Q: The target is a nuclear transport factor 2 family protein from Kitasatospora.

Target sequence: MAADLSPTDAEQIRQLLARFPHAFDNADTRALGEVFTADGVLELARTGAVFSGLEKIRVFSRDLGSRSPDQHTLDSVLTVEPDGTVRGHSRYLAIQLDGTVHNGDWFDVYVRTGDGWRIAHRRSVPRYPLRAGEA

Starting binder sequence: MSKKEKIKEALKEAYEEALKEAGLEPLDDPEIYEDFYGDPDIAQMLVRVFDAYEKNGYEVNPEDELYEKIKKKAEKLAEEKIKKL

Computed backbone of the complex, before any changes:
């Protein structure tokens, strides 16, 4: 029998999902500590790049800087696995510096800490536009 | 070759040159520009610099002088190559 997520926890996770682009897209590296766990992982599926640890995620966000896209978390579906693991599947929409649009999926694992909910793992899987050879 | 493809090649060359000048090996990866955001730009090259630096056995942190030197060199080379297109 799967455990259900309380309405309060679900709302807190949706707030967390909104905080991600506010922090990441603005290179707000302090705020990223309120989004990811210290050992959090950001995985970019198209390239296979993996940023293991909050400090690497901070450096990645900082280096993107003003070239970061404006990202929007959309239509998140939250599930609780029988072992208590909390997962999310969100759509994202990203507006690039030049005004073009990119979208995809975020597959997340969340954990509750003493200071609130955090992302423990995010796998980012782009959809459109397709790369050559992906159709 | 389109302007985007020329920029992608310039970014690849800049990344490879900056790493080699630091004595590090670029990743054996045929795709320097990865379409994370749907457009070639310096940000994608910096992702590759980050990965290559760590694959050569270094750890990145905010105070890492060697990483910063490689990053700045790659950016400068990329800008110079793109201006010539």
């Amino acid at each position: 029998m799967a455990a259900d997520l309380s309405p309060t926890d679900a709302e807190q996770i949706r707030q967390l999902l909104a905080r991600f682009p506010h922090a990441f897209d603005n290179a707000d590296t302090r705020a990223l500590g309120e989004v990811f766990t210290a050992d959090g992982v950001l995985e970019l599926a198209r390239t296979g790049a993996v940023f293991s640890g909050l400090e690497k995620i901070r450096v990645f966000s900082r280096d993107l800087g003003s070239r970061s896209p404006d990202q929007h978390t959309l239509d998140s579906v939250l599930t609780v696995e029988p072992d208590g693991t909390v997962r999310g599947h969100s759509r994202y929409l990203a507006i690039q510096l030049d005004g073009t649009v990119h979208n995809g999926d975020w597959f997340d694992v969340y954990v509750r800490t003493g200071d609130g909910w955090r992302i423990a793992h995010r796998r980012s899987v782009p959809r459109y536009p397709l790369r050559a050879g992906e159709a | 070759m389109s302007k985007k493809e020329k920029i992608k090649e310039a970014l690849k060359e800049a990344y490879e040159e900056a790493l080699k000048e630091a004595g590090l090996e670029p990743l054996d990866d045929p795709e320097i520009y990865e379409d994370f955001y749907g457009d070639p730009d310096i940000a994608q090259m910096l992702v590759r610099v980050f990965d290559a630096y760590e694959k050569n056995g270094y750890e990145v942190n905010p105070e890492d002088e060697l990483y910063e030197k490689i990053k700045k060199k790659a950016e400068k080379l990329a800008e110079e190559k793109i201006k010539k297109l």

A: All structures and binding outcomes here are predicted from models of the binder with its target, not measured.

Q: What does Tyr37Glu do to the starting binder?

A: Tyr37, in a binder loop, rests against target Leu64 and makes a backbone hydrogen bond to target Gln96. With glutamate, predicted binding is much weaker, so the starting design remains the current lead. No reliable bound arrangement emerges, perhaps because nothing in this variant makes up for the ring's lost nonpolar contact.

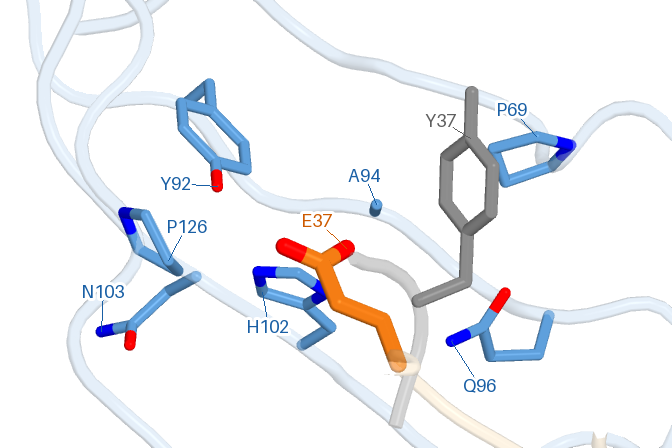
Tyr37Glu overlaid on the earlier pose near target Tyr92, Gln96 and His102, with the old side chain gray, the new one orange and target residues blue. Here and below, any dashes link polar atoms that lie close in one sampled model; the description keeps to bonds found in a majority of the models.

Q: What about Asp35Leu with Tyr37Arg?

A: Binder Asp35 forms a salt bridge with target Arg46, while Tyr37 meets target Leu64 and Gln96. The pair is expected to reduce affinity sharply and is dropped. The binder cannot be placed with confidence. Losing the charge pair, the ring or both could be responsible.

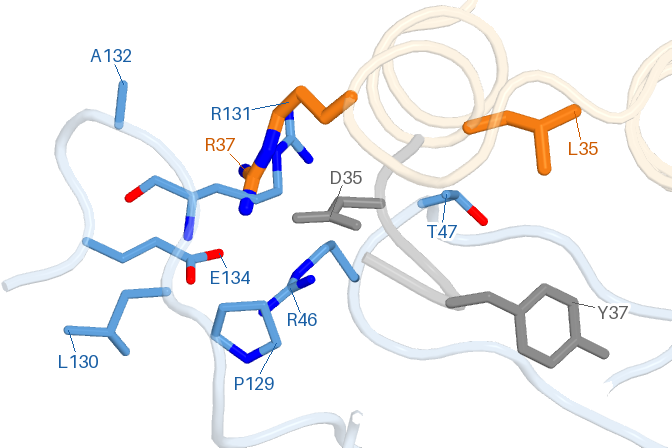
Asp35Leu and Tyr37Arg overlaid on the earlier pose, near target Arg46, Pro129 and Arg131.

Q: How do Phe36Asn and Val47Phe fare together?

A: Binder Phe36 touches target Leu44, and Val47, in the binder's second helix, touches target Phe60. Predicted affinity is about the same, so the current lead stays. The pose shifts: Asn36 contacts target Leu44, Arg46 and Pro126 and hydrogen bonds with Arg46 and Ser124. Phe47 meets target Phe51 and Lys56, while binder Phe50 loses Phe51. Gains and losses may cancel.

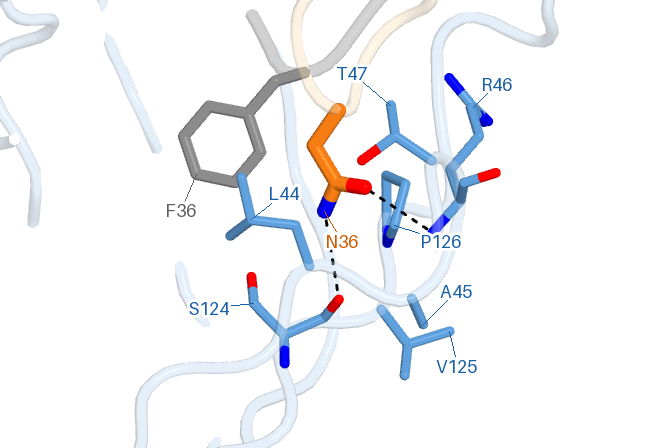
Phe36Asn beside target Leu44, Arg46, Ser124 and Pro126.

Q: And Glu79Trp?

A: Glu79, in the binder's third helix, only grazes target Arg67. The replacement is predicted to be very harmful and is discarded. No dependable pose is found, and so faint an original contact does not explain so large a loss.

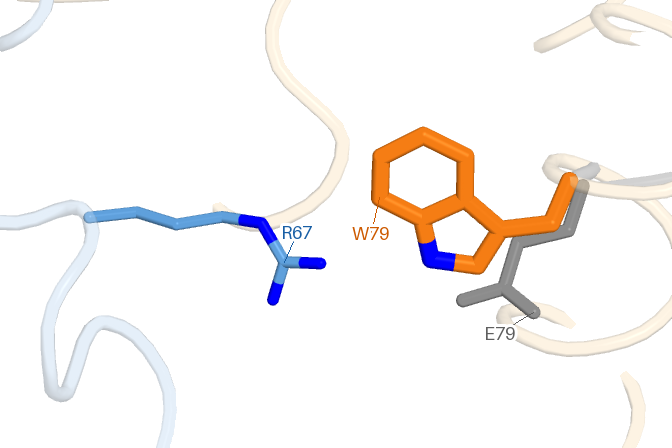
Glu79Trp overlaid on the earlier pose, near target Arg67.

Q: What happens with Pro62Arg?

A: Binder Pro62 sits in the loop before the third helix, against target Val59. Predicted affinity decreases steeply, and proline stays. The variant has no clear placement. Proline's ring restricts the backbone, so a flexible, charged arginine may disturb both the loop's shape and its nonpolar contact.

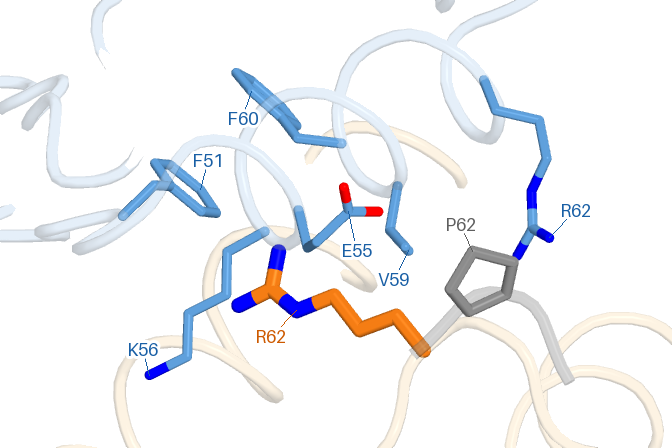
Pro62Arg overlaid on the earlier pose, near target Glu55, Val59 and Arg62.

Q: What if Phe36Tyr, Asp39Met and Ala43Gln are combined?

A: Binder Phe36 contacts target Leu44, Asp39 lies near the like charge of target Asp98, and Ala43 brushes target Leu64 and Arg67. Predicted binding is far weaker, and none is kept. The modelled pose is too uncertain to interpret, and no single replacement can be blamed.

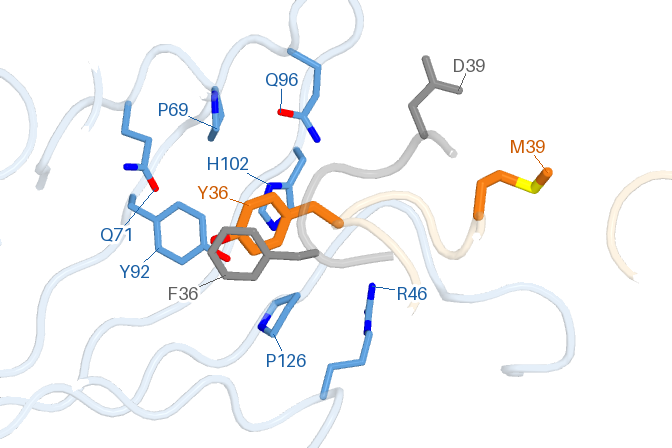
Phe36Tyr and Asp39Met with target Arg46, Tyr92, Gln96 and His102.

Q: How about Tyr37Glu, Ala43Phe and Phe50Met?

A: Binder Tyr37 meets target Leu64 and Gln96, Ala43 scarcely reaches the target, and Phe50 lies against target Phe51, Lys56 and Val59. This set is expected to enhance affinity, and the variant becomes the current lead.

In a shifted pose, Phe43 covers target Phe60, Asp63 and Leu64. Met50 keeps the old ring's partners and adds target Phe60, while Glu37 only skims target Pro129, Arg131 and Ala132. Elsewhere, binder Phe36 gains a backbone hydrogen bond to target Arg46, binder Asp51 pairs with target Lys56, and binder Pro62 reaches target Arg58. Fuller packing along the target helix may compensate for Tyr37Glu, which is unfavorable alone, but the credit cannot be divided.

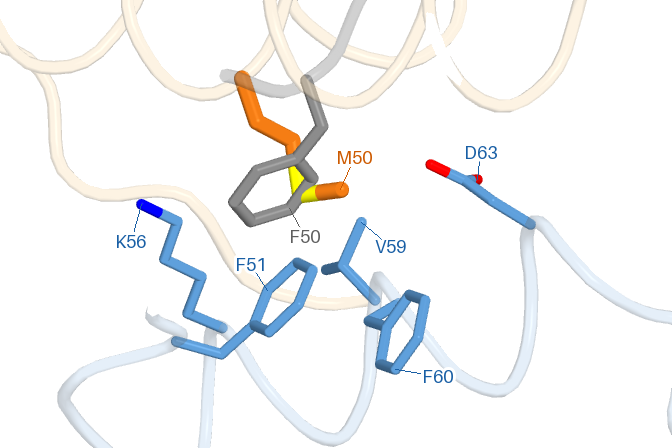
Phe50Met among target Phe51, Lys56, Val59 and Phe60.

Q: What does Pro62Met do to this lead?

A: Binder Pro62 now touches target Arg58 and Val59 and makes a backbone hydrogen bond to target Arg62. Methionine is expected to reduce affinity greatly and is rejected. No trustworthy pose results, suggesting that being nonpolar is not enough here.

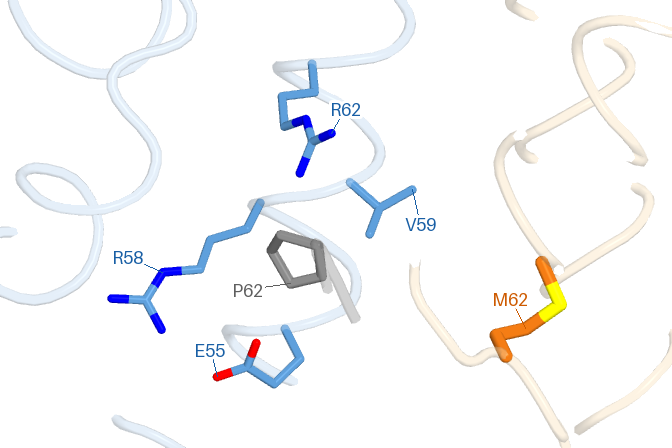
Pro62Met overlaid on the earlier pose, near target Arg58, Val59 and Arg62.

Q: And Phe36Trp, Pro62Tyr and Lys71Met together?

A: Binder Phe36 nestles against target Arg46, His102 and Pro126, Pro62 sits on the target helix, and Lys71 forms a salt bridge with target Asp63. Predicted affinity decreases sharply, leaving the current lead in place. The binding geometry is unresolved. Larger rings, an altered loop or the lost salt bridge could each contribute.

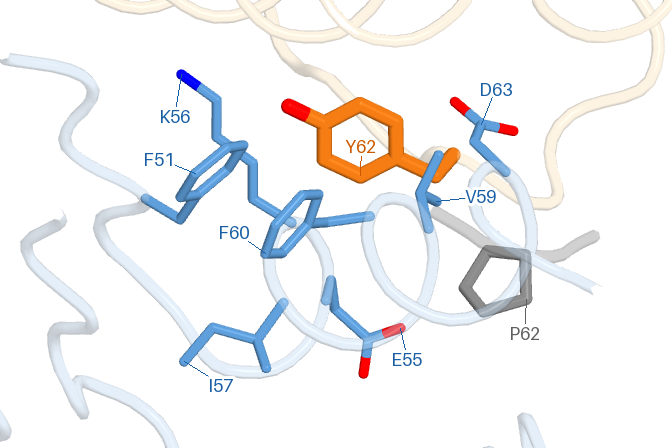
Pro62Tyr overlaid on the earlier pose, near target Glu55, Lys56 and Val59.

Q: What comes of Leu46Phe, Pro62Phe and Ile70Gly?

A: Binder Leu46 and Ile70 have no lasting target contact, whereas Pro62 engages target Arg58, Val59 and Arg62. The combination is predicted to be very harmful and is set aside. It yields no convincing pose. Removing proline may be enough to account for that, and glycine could also loosen the third helix.

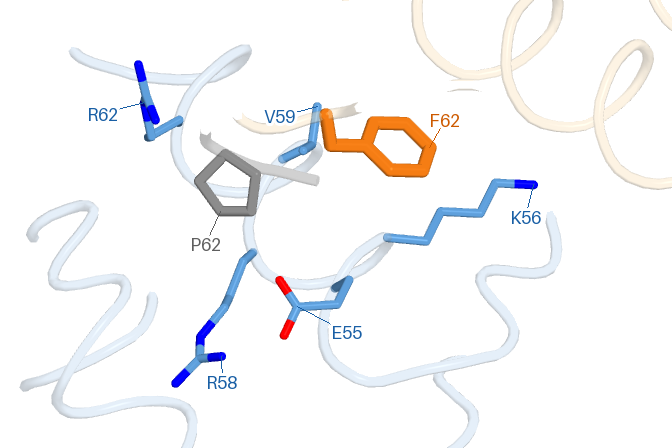
Pro62Phe overlaid on the earlier pose, near target Arg58, Val59 and Arg62.

Q: What about Phe36Trp with Pro62Asp?

A: Binder Phe36 lies against target Arg46, His102 and Pro126, and Pro62 against target Arg58 and Val59. Predicted binding is much weaker, so both original residues stay. The complex is poorly defined. Aspartate might seem suited to the nearby target arginines, but charge probably cannot substitute for proline's shape.

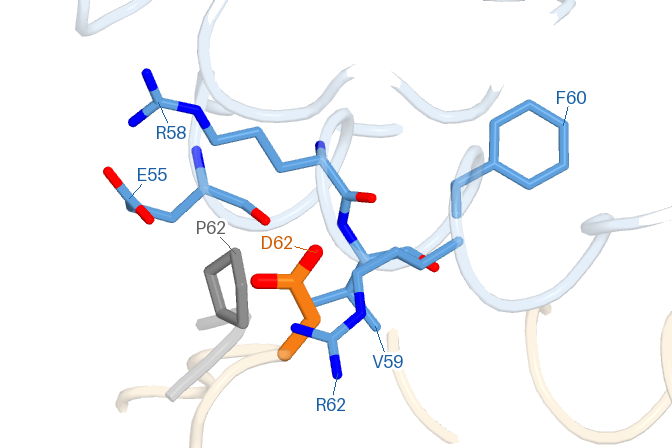
Pro62Asp overlaid on the earlier pose, near target Glu55, Arg58 and Arg62.

Q: How does Ala22Glu fare?

A: Ala22, in the binder's first helix, makes no consistent contact with the target. The replacement is predicted to be harmless but brings no clear gain and is not carried forward. Glu22 does not engage the target either, which likely explains the result.

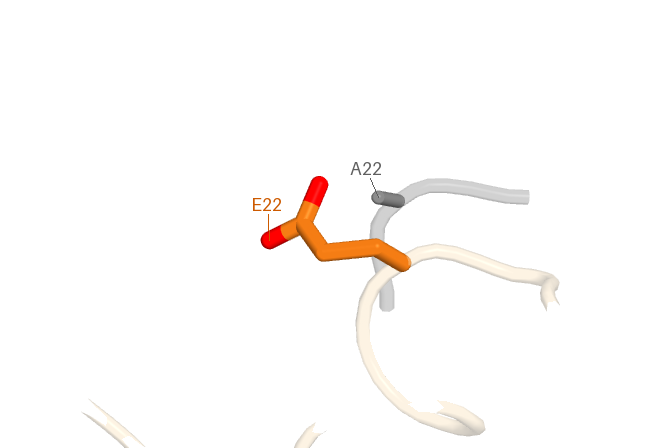
Ala22Glu, with no target residue close enough to be drawn.

Q: What follows from Phe36Gln, Phe43Tyr and Pro62Ile?

A: Binder Phe36 contacts target Arg46, His102 and Pro126; Phe43 covers target Phe60, Asp63 and Leu64; and Pro62 meets target Arg58 and Val59. Predicted affinity decreases greatly, and the current lead stands. No reliable pose is available. The missing proline is a plausible cause, though added polarity at either phenylalanine site may also matter.

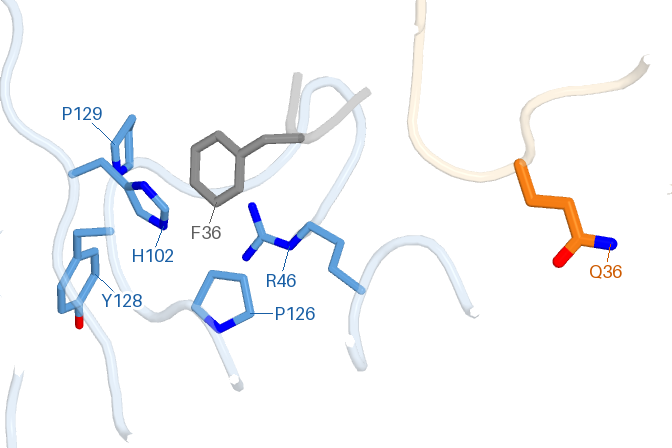
Phe36Gln overlaid on the earlier pose, near target Arg46, His102 and Pro126.

Q: And Lys3Glu with Leu46Phe?

A: Neither Lys3, in the binder's first helix, nor Leu46, in its second, holds a steady target contact in the current lead. Predicted binding is stronger, and both replacements are carried forward. Phe46 now leans on target Asp63, while Glu3 stays out of the interface. The larger ring probably extends the contact surface, although an effect of the charge reversal cannot be excluded.

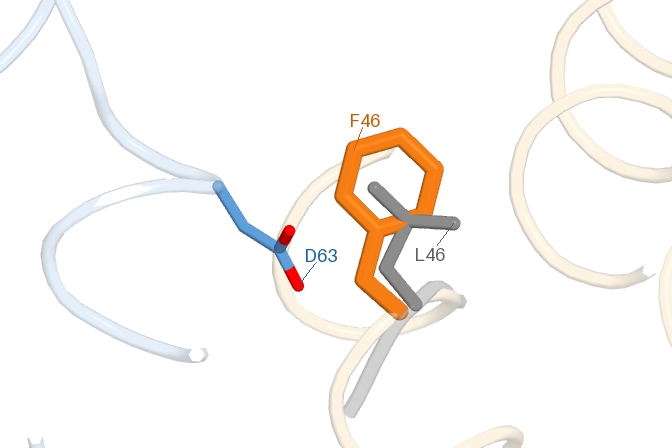
Leu46Phe beside target Asp63.

Q: What does Pro62Trp do?

A: Binder Pro62 now fits against target Glu55, Arg58 and Val59, keeping its backbone hydrogen bond to target Arg62. Tryptophan is expected to reduce affinity severely and is not adopted. The binder finds no well-defined position, again suggesting a need for proline's compact, constrained ring.

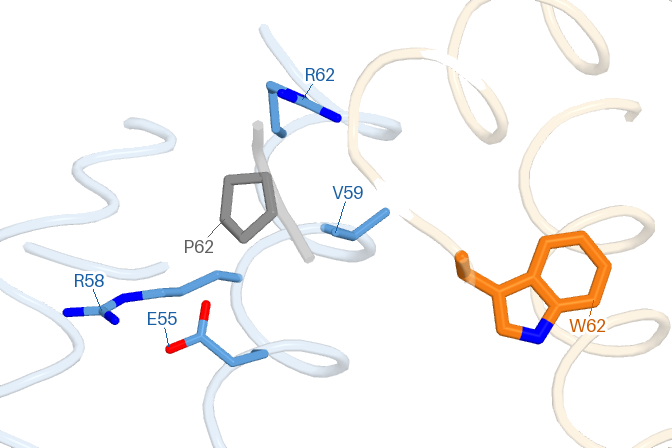
Pro62Trp overlaid on the earlier pose, near target Glu55, Arg58, Val59 and Arg62.

Q: What about Asn61Pro, next door?

A: Binder Asn61 touches target Glu55. This replacement is predicted to be very harmful, so asparagine stays. The resulting pose is unreliable. Proline removes a backbone NH and limits backbone angles, which here may bend the loop away from its fit.

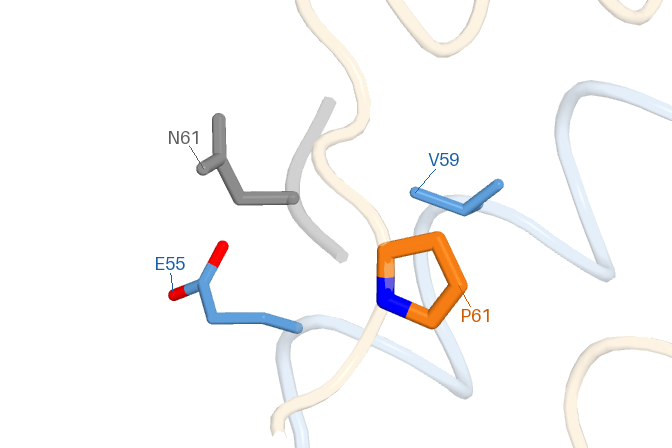
Asn61Pro overlaid on the earlier pose, near target Glu55 and Val59.

Q: How does Asp39Asn turn out?

A: In the current lead, the binder's loop residue Asp39 has no persistent target contact. Predicted affinity increases, making this variant the current lead. Asn39 has no steady partner either, but a salt bridge appears between binder Glu75 and target Arg67. Removing a charge may subtly adjust the fit, though the local contacts do not explain the gain.

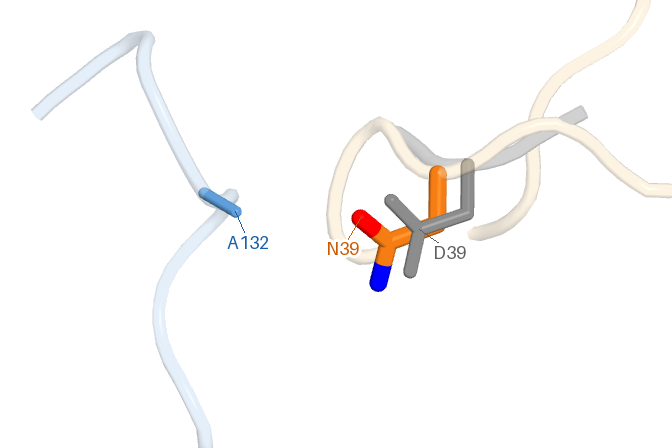
Asp39Asn near target Ala132.

Q: And Gln44Met?

A: Gln44, in the binder's second helix, rests against target Thr47. Methionine is predicted to be helpful and is kept. It touches the same threonine, so the likely benefit is a better chemical match: a nonpolar chain can cover the threonine's methyl group without the cost of pulling an amide out of water.

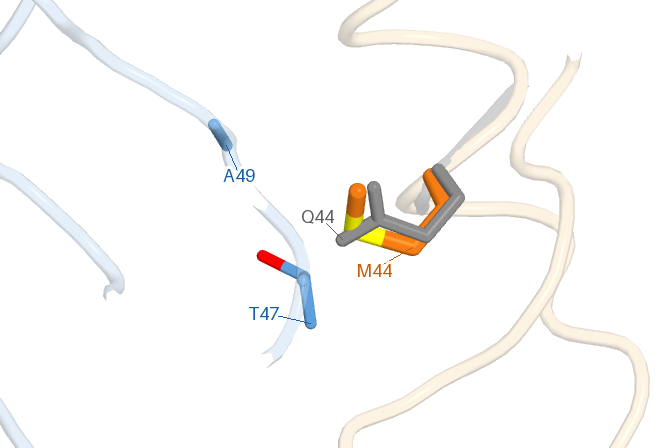
Gln44Met beside target Thr47 and Ala49.

Q: Which design is best overall?

A: It is that last variant, which carries Lys3Glu, Tyr37Glu, Asp39Asn, Ala43Phe, Gln44Met, Leu46Phe and Phe50Met. Its predicted binding is much stronger than the starting binder's, and its interface is modelled with confidence.

Final sequence: MSEKEKIKEALKEAYEEALKEAGLEPLDDPEIYEDFEGNPDIFMMFVRVMDAYEKNGYEVNPEDELYEKIKKKAEKLAEEKIKKL

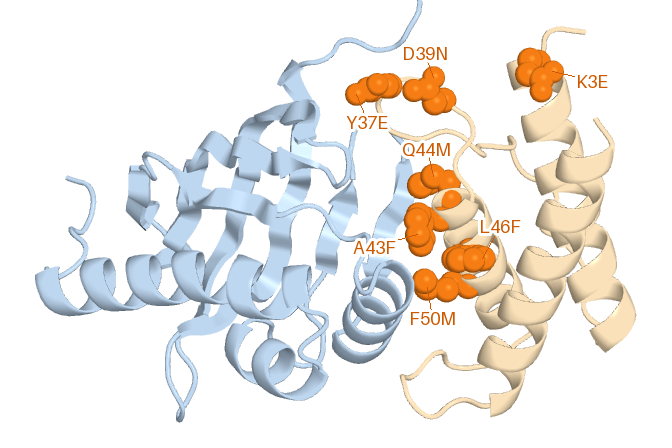
The whole final complex, with the target pale blue, the binder pale orange and side chains that differ from the start as orange spheres.

Q: What does this target want from a binder?

A: The predictions favor a nonpolar face on the binder's second helix. Aromatic Phe43 and Phe46 lie over target Asp63, with Phe43 also reaching target Leu64 and Arg67. Binder Val47 and flexible Met50 cover target Phe51 and Phe60, and Met44 meets target Thr47. Of the replacements on this face, only Gln44Met shows its benefit in isolation.

Polar partners surround that face in the favored model. Binder Asp51 and Glu54 pair with target Lys56, Glu68 with target Arg62, and Glu34 with target Arg131, while binder Lys71 and Tyr67 engage target Asp63. In the nearby binder loop, neutral asparagine is preferred to aspartate at 39, and Phe36 sits against target Arg46, His102, Pro126 and Pro129. That ring is not shown to be essential, since asparagine is tolerated there alongside Val47Phe in the starting design.

Above all, the predictions favor keeping binder Asn61 and Pro62 against the target helix. They argue against replacing Pro62, putting proline at 61 or tryptophan at 79, and removing Tyr37 without compensating changes elsewhere.